# Mutations in a minibinder against an Achromobacter HPt domain-containing protein

The target is an HPt domain-containing protein from an unclassified Achromobacter.

Target sequence: MDADEDSSAGSRDRRTRANVFPKAILVAMRQATDASCGVISRALITHDPEAIWRELHALCGGLLSLGSVELAELCKGLQHVLREEGIEVFAGLWPALRAELMETLDALPAAQDDDVSS

Starting binder sequence: DDDFEIVYAFMENAFEVLYRYFANAGVDRDLIRRLFSYFSRAFLSSLRRDDDDDSLEEYLFLAADFIFFLYRVLLALKRNRDDDDDDDDRRR

Co-folded model of the target and the binder:
């Protein structure tokens, strides 16, 4: 029974963490994030920095909701860049934030049905 | 603090509207409640750790953004349920 018992941890989850999300929620979160990215892509084309700024606010709120304070700070940083450096500089940096958003979502632990085989 | 209570009340009121709308649209009530529970807890914790000199207006902007994010997640949950309608898993 050793694999189940990380004795130092004490209280316990076996194979899951306390912040495990149902799979349906994880899928929905990825879809919502992709929708925000789509809005930003269109706003870049239409040269609408207010729409971009608003979407960055929404992403920041969502990242805080995930407990991802570091990514929320990056999001605020890109809002700063948009305002101070302009939309072209933002466009150059945005793909890196987008990639980190997706990576963070992919790294979230999913709830799985407990397989009886174990 | 009164600012934090105002933000909290806003979040609860907005969630009630979302809950009623999406539950009536067929999204699993437990999933909607779990979504709010997970996200509101983390959001409030993040506000407390983000010990900037934020005004009530900034907190309300973040809370509105939180609600908008919830709305988008709920919309995605509804779409996934609609995909399930298209399924004909009765075939054998």
């Amino acid at each position: 029974m050793d694999a189940d018992e990380d004795s130092s941890a004490g209280s316990r989850d076996r194979r899951t963490r306390a912040n495990v999300f149902p799979k349906a929620i994880l899928v929905a979160m990825r879809q919502a994030t992709d929708a925000s990215c789509g809005v930003i892509s269109r706003a870049l084309i239409t040269h609408d920095p207010e729409a971009i700024w608003r979407e960055l606010h929404a992403l920041c709120g969502g990242l805080l909701s995930l407990g991802s304070v570091e990514l929320a700070e990056l999001c605020k940083g890109l809002q700063h860049v948009l305002r101070e450096e302009g939309i072209e500089v933002f466009a150059g940096l945005w793909p890196a934030l987008r990639a980190e958003l997706m990576e963070t979502l992919d790294a979230l632990p999913a709830a799985q049905d407990d397989d009886v085989s174990s | 603090d009164d600012d934090f209570e105002i933000v909290y009340a806003f979040m609860e009121n907005a969630f009630e509207v979302l809950y009623r709308y999406f539950a009536n649209a067929g999204v699993d009530r437990d999933l909607i409640r779990r979504l709010f529970s997970y996200f509101s807890r983390a959001f409030l914790s993040s506000l407390r750790r983000d010990d900037d000199d934020d005004s009530l207006e900034e907190y309300l902007f973040l809370a509105a953004d939180f609600i908008f994010f919830l709305y988008r997640v709920l919309l995605a949950l509804k779409r996934n349920r609609d995909d399930d309608d298209d399924d004909d898993d009765r075939r054998r």

All structures and outcomes described here are computed predictions, not laboratory measurements.

1. The L77V variant is predicted to bind the target much more weakly than the starting design. In the binder's third helix, L77 packs against target A24 and A28. Valine yields no reliable model of the complex, so its contacts are unknown, but it may be too short to reach these small alanines.

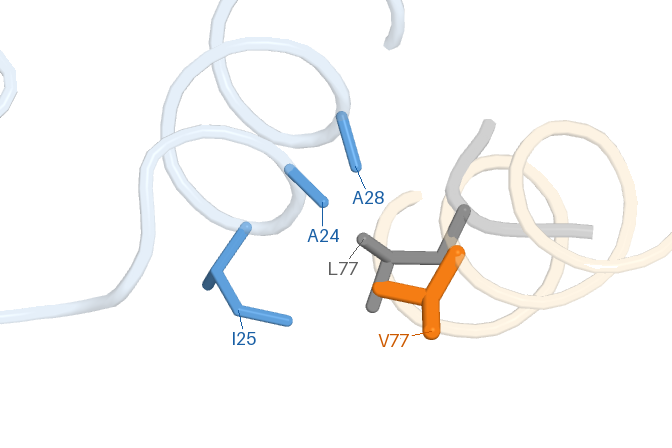
L77V near target A24, I25 and A28, with the old side chain in gray, the new one in orange and target residues in blue. Here and below, any dashes link polar atoms that lie close in one sampled model; the text counts only contacts that most of the models share.

2. With N80V, the predicted affinity for the target falls. Binder N80, one turn along from L77, forms a hydrogen bond with target Q31. Valine has no polar group to replace the amide, a plausible cause of the decline, although the variant's placement on the target is too uncertain to confirm it.

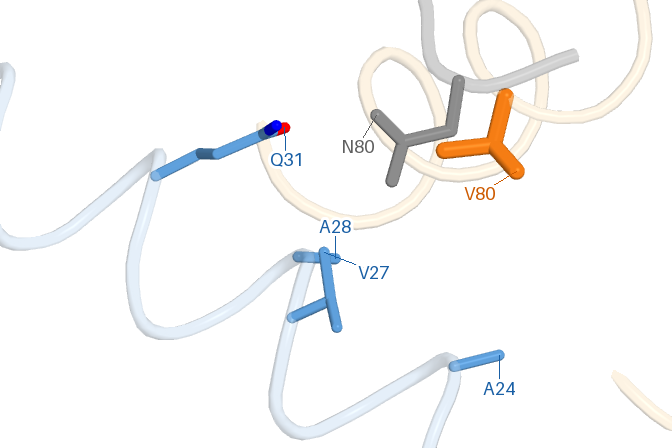
N80V near target A24, V27, A28 and Q31.

3. With F69L, the binder is expected to bind far less tightly. The ring of F69, in the third helix, lies against target G62, and the leucine variant cannot be positioned with confidence. Glycine leaves the target's backbone exposed, and a broad, flat ring probably covers it better than a smaller, branched side chain.

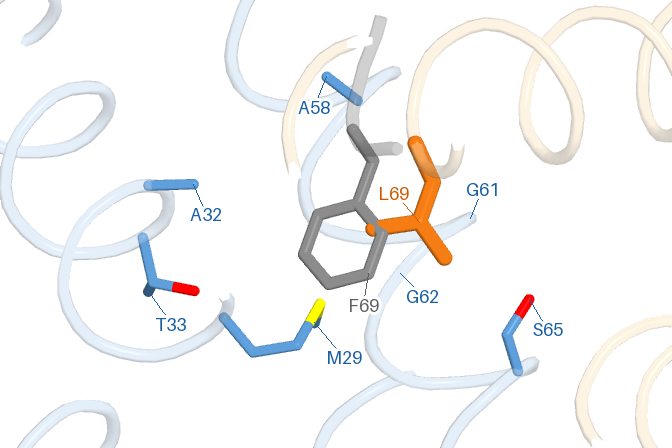
F69L among target M29, A32, T33, A58, G61, G62 and S65.

4. All told, the D65G variant is predicted to bind much more strongly. In the third helix, D65 hydrogen-bonds to target H57 and packs against both H57 and A58. Glycine gives up these side-chain contacts but makes a backbone hydrogen bond to H57, and binder F61 gains one as well. Removing the side chain may let the helix settle closer and spare the cost of burying a charge. D65G enters the working design.

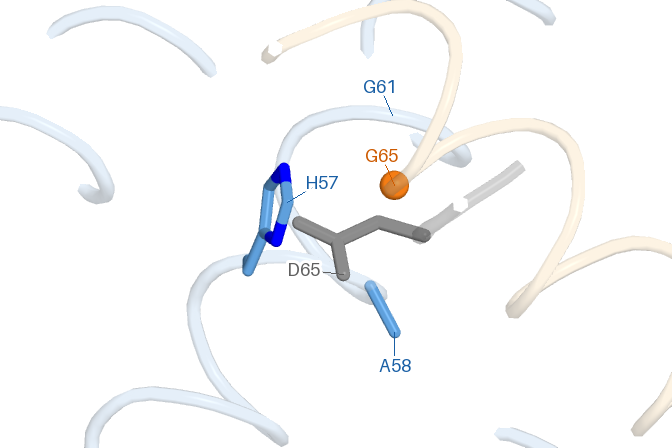
D65G beside target H57, A58 and G61.

5. With L31V, the modelled affinity drops below that of the working design. L31, in the binder's second helix, packs against target P22 and I25, whereas valine only grazes I25. This nonpolar patch appears to need the extra reach of leucine, which is retained.

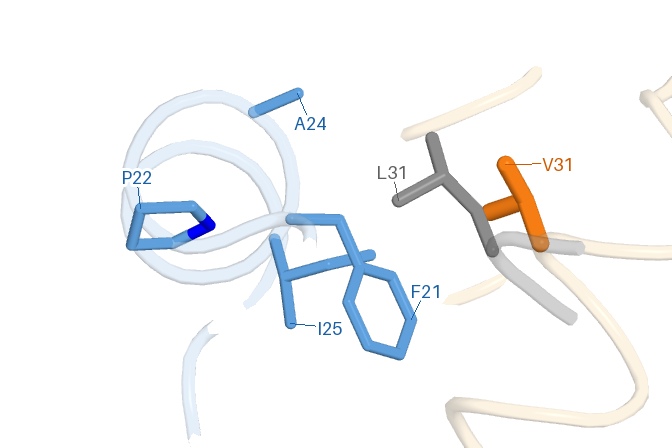
L31V near target F21, P22, A24 and I25.

6. With A76L, binding is expected to be less tight. A76, in the binder's third helix, rests on target A28. Leucine keeps that contact and adds target Q31 and A32, but binder V73 loses its hold on A28. The larger side chain may prop the helices apart, so that touching more residues gives a poorer fit.

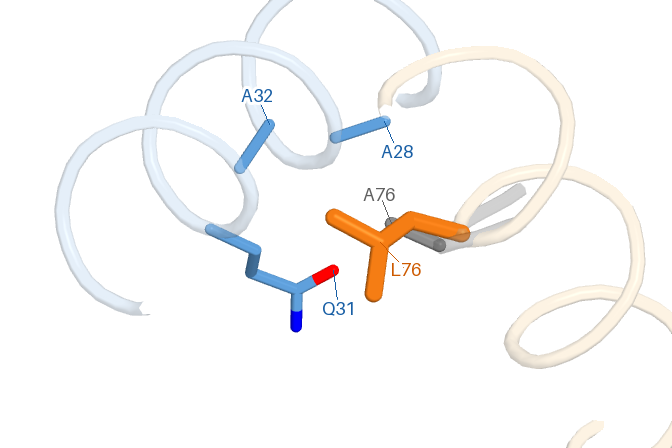
A76L against target A28, Q31 and A32.

7. The L47E variant binds more weakly in the prediction. L47, in the second helix, only brushes target L64, and glutamate makes no lasting contact. Elsewhere, binder F69 gains target A32, but binder F39 loses target F21, and binder F43 loses target L64 and S65. The effect seems indirect, perhaps a shift of the second helix when a charge replaces a nonpolar side chain.

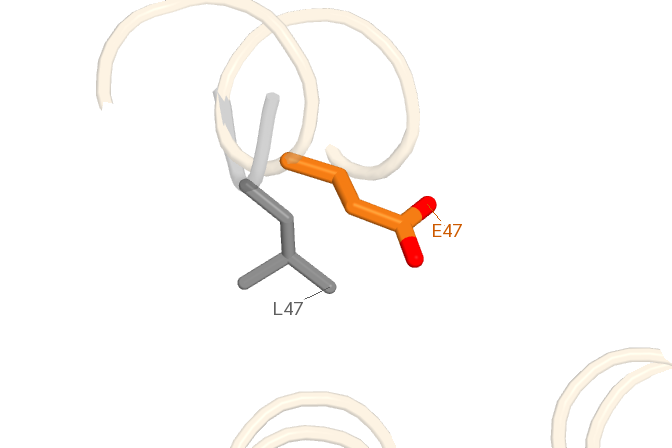
L47E, with the old binder superimposed on the new pose and no target residue near enough to draw.

8. With N80Y, the computed affinity falls sharply. The hydrogen bond from binder N80 to target Q31 disappears, tyrosine finds no stable contact, and binder L31 loses target P22. Taken with valine, this suggests that the position suits a compact polar amide, for which a hydroxyl on a long ring is no substitute.

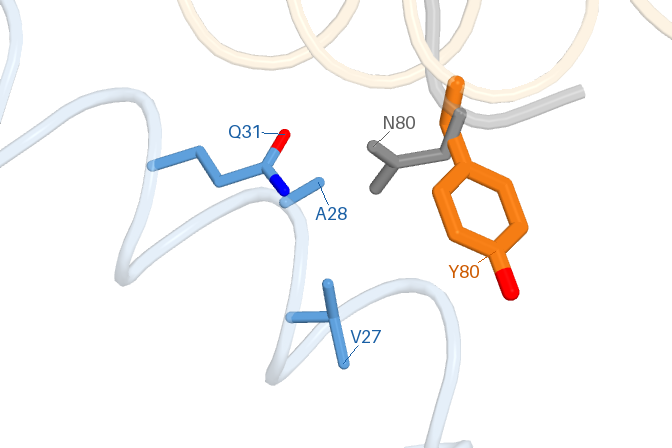
N80Y near target V27, A28 and Q31.

9. With R72I, the binder is expected to hold the target much less tightly. From the third helix, R72 packs on target A32, hydrogen-bonds to S36 and forms a salt bridge with E55. Isoleucine preserves only the A32 contact, which implies that much of the arginine's value lies in its charged, hydrogen-bonding tip.

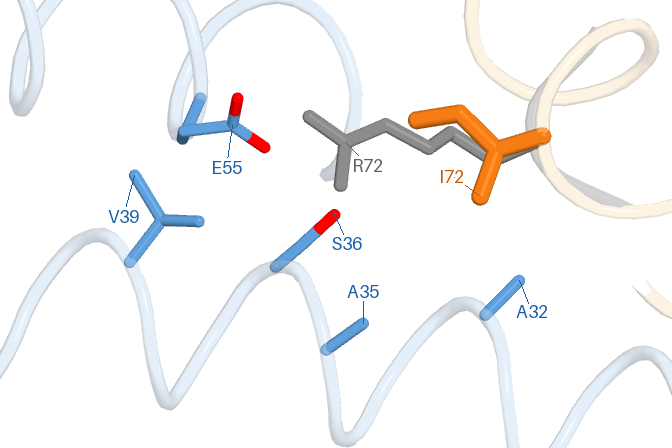
R72I among target A32, A35, S36, V39 and E55.

10. Overall, the F43L variant is predicted to bind far more weakly. In the working design, F43 of the second helix packs against target L64 and S65. Leucine reaches only L64, and binder L31 also loses target P22. The larger ring may help to seat the whole helix, a role that hydrophobicity alone does not seem to fill.

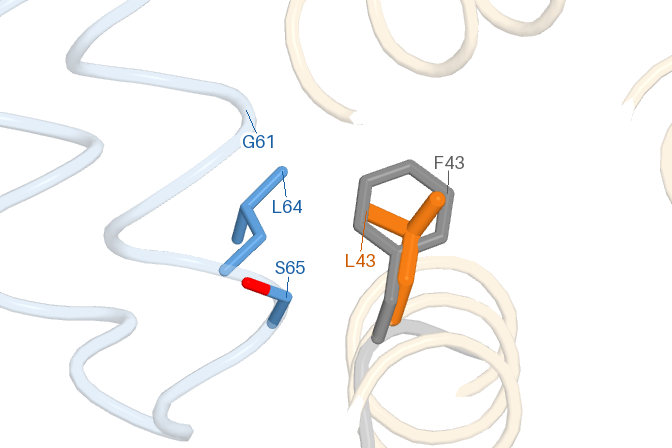
F43L near target G61, L64 and S65.

11. With L47M, the predicted affinity declines. Methionine loses the faint contact of binder L47 with target L64, and binder F43 again separates from target S65. Since a nonpolar replacement also fares worse, charge alone cannot account for the preference at this position. Leucine's shape may support neighbouring binder residues, though the contacts do not establish this.

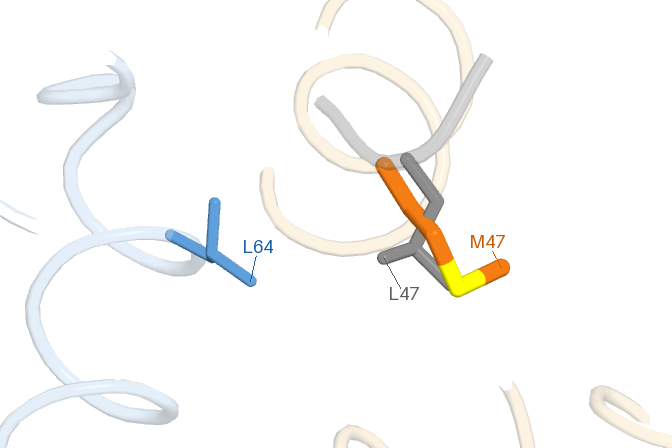
L47M near target L64.

12. With E58Q, binding is expected to be much less tight. E58, in the binder's third helix, forms a salt bridge with target K76, while glutamine has no persistent partner. Binder L35 also loses target I25, binder F43 loses target S65, and the backbone hydrogen bond between binder F61 and target H57 breaks. Because the two side chains are similar in size, the negative charge is probably what steadies the arrangement.

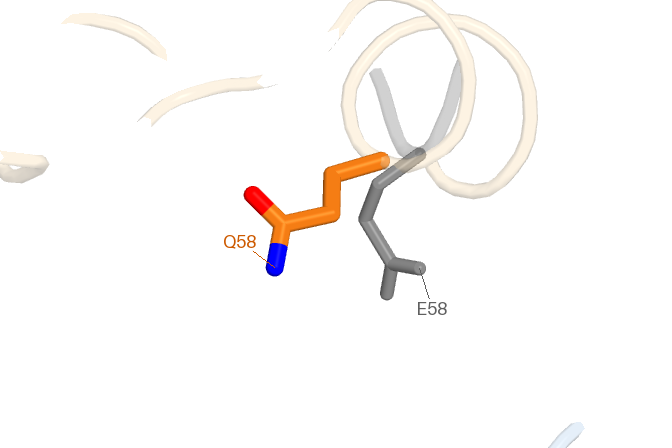
E58Q, with the old binder overlaid on the new pose and no target residue within drawing range.

13. The F61D variant is predicted to bind more strongly. In the working design, F61 of the third helix engages target H57 through a backbone hydrogen bond. Aspartate keeps it, adds a second hydrogen bond and packs against the histidine. A short carboxylate is a natural partner for an imidazole ring, and it seems better placed here than at binder position 65. F61D joins D65G in the working design.

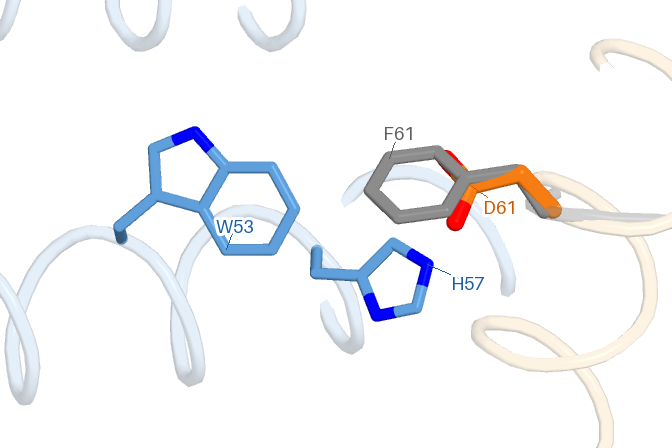
F61D beside target W53 and H57.

14. With F66A, the modelled affinity rises. F66, in the third helix, packs against target G61 and S65, while alanine touches only G61. Binder F39 also loses target F21 and L66. The contacts, all losses, do not explain the gain, although the ring may have been crowding the target helix. F66A is carried forward with D65G and F61D.

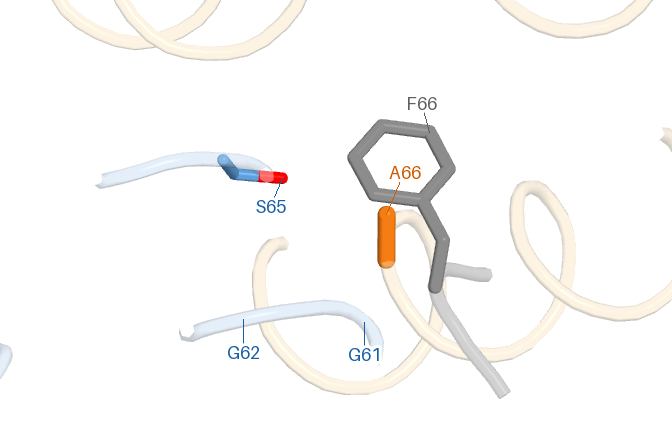
F66A facing target G61, G62 and S65.

15. With L62R, the binder is expected to bind less tightly. Like leucine, arginine at this third-helix position packs on target L64, but it also brings a positive charge close to target K76. Repulsion probably outweighs the packing that binder Y38 gains with target P22 and I25. The working design keeps L62.

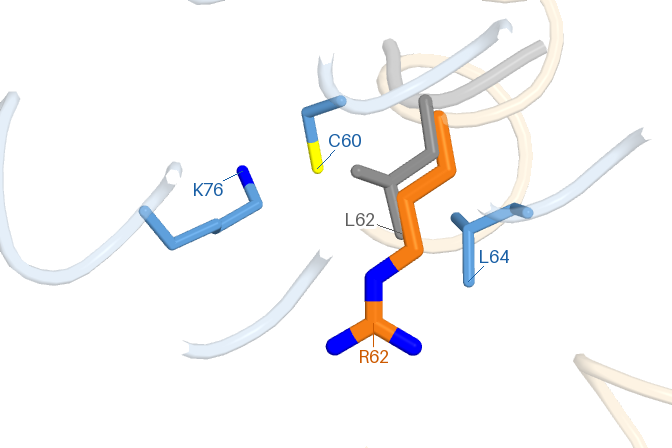
L62R near target C60, L64 and K76.

16. All told, the R34E variant is predicted to bind about as well as the working design. Both arginine and glutamate at this second-helix position pack against target P22. The contact presumably uses the nonpolar stem that the two share, leaving the charge unimportant. With no clear gain, R34 stays.

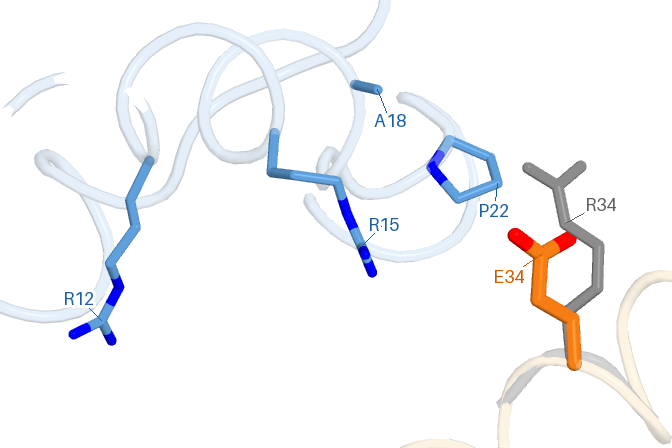
R34E near target R12, R15, A18 and P22.

17. With A66H, the computed affinity drops steeply. Binder A66 touches target G61; histidine adds target L64, and binder F69 gains target A58. However, the second helix loses the packing of F39 on target M29, that of F43 on target L64, and the hydrogen bond from S46 to the L64 backbone. Both rings tried here fare worse than alanine, suggesting that space is limited.

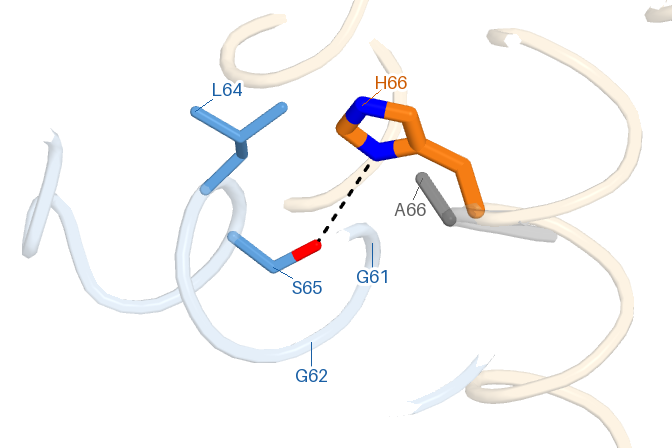
A66H against target G61, G62, L64 and S65.

The best design overall carries F61D+D65G+F66A. It is predicted to bind much more strongly than the starting design, and its interface is modelled with confidence.

Final binder sequence: DDDFEIVYAFMENAFEVLYRYFANAGVDRDLIRRLFSYFSRAFLSSLRRDDDDDSLEEYLDLAAGAIFFLYRVLLALKRNRDDDDDDDDRRR

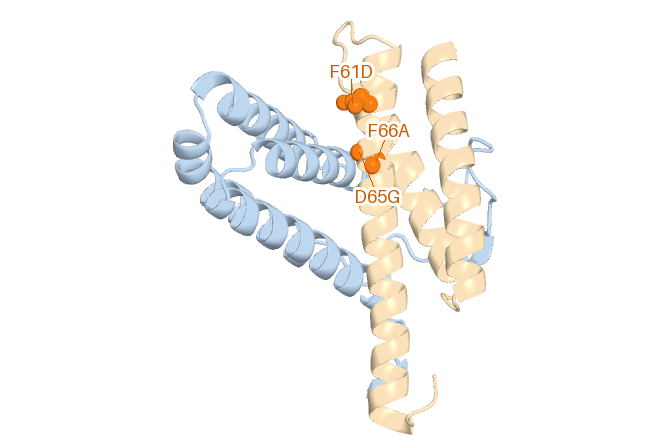
The final complex, with the target in pale blue, the binder in pale orange and the side chains that differ from the start as orange spheres.

The predictions favor a binder whose third helix lies close to the target stretch from H57 to G62, with glycine at binder position 65, alanine at 66 and a broad ring at 69. Along the neighbouring target helix, they favor a small binder A76 against target A28 and a full-length L77 reaching target A24 and A28. In the binder's second helix, L31 covers target P22 and I25, F43 meets target L64, and leucine is preferred at 47 despite little direct contact. Position 34 accepts either charge tested.

The favored polar side chains each have a specific partner: binder D61 with target H57, binder R72 with target S36 and E55, and binder N80 with target Q31. Binder E58 is also worth keeping, although its salt bridge to target K76 is not evident in the final model. The predictions weigh against removing these polar groups, adding bulk at binder positions 66 or 76, shrinking the nonpolar side chains at 31, 43, 69 or 77, and placing a positive charge at binder position 62, close to target K76.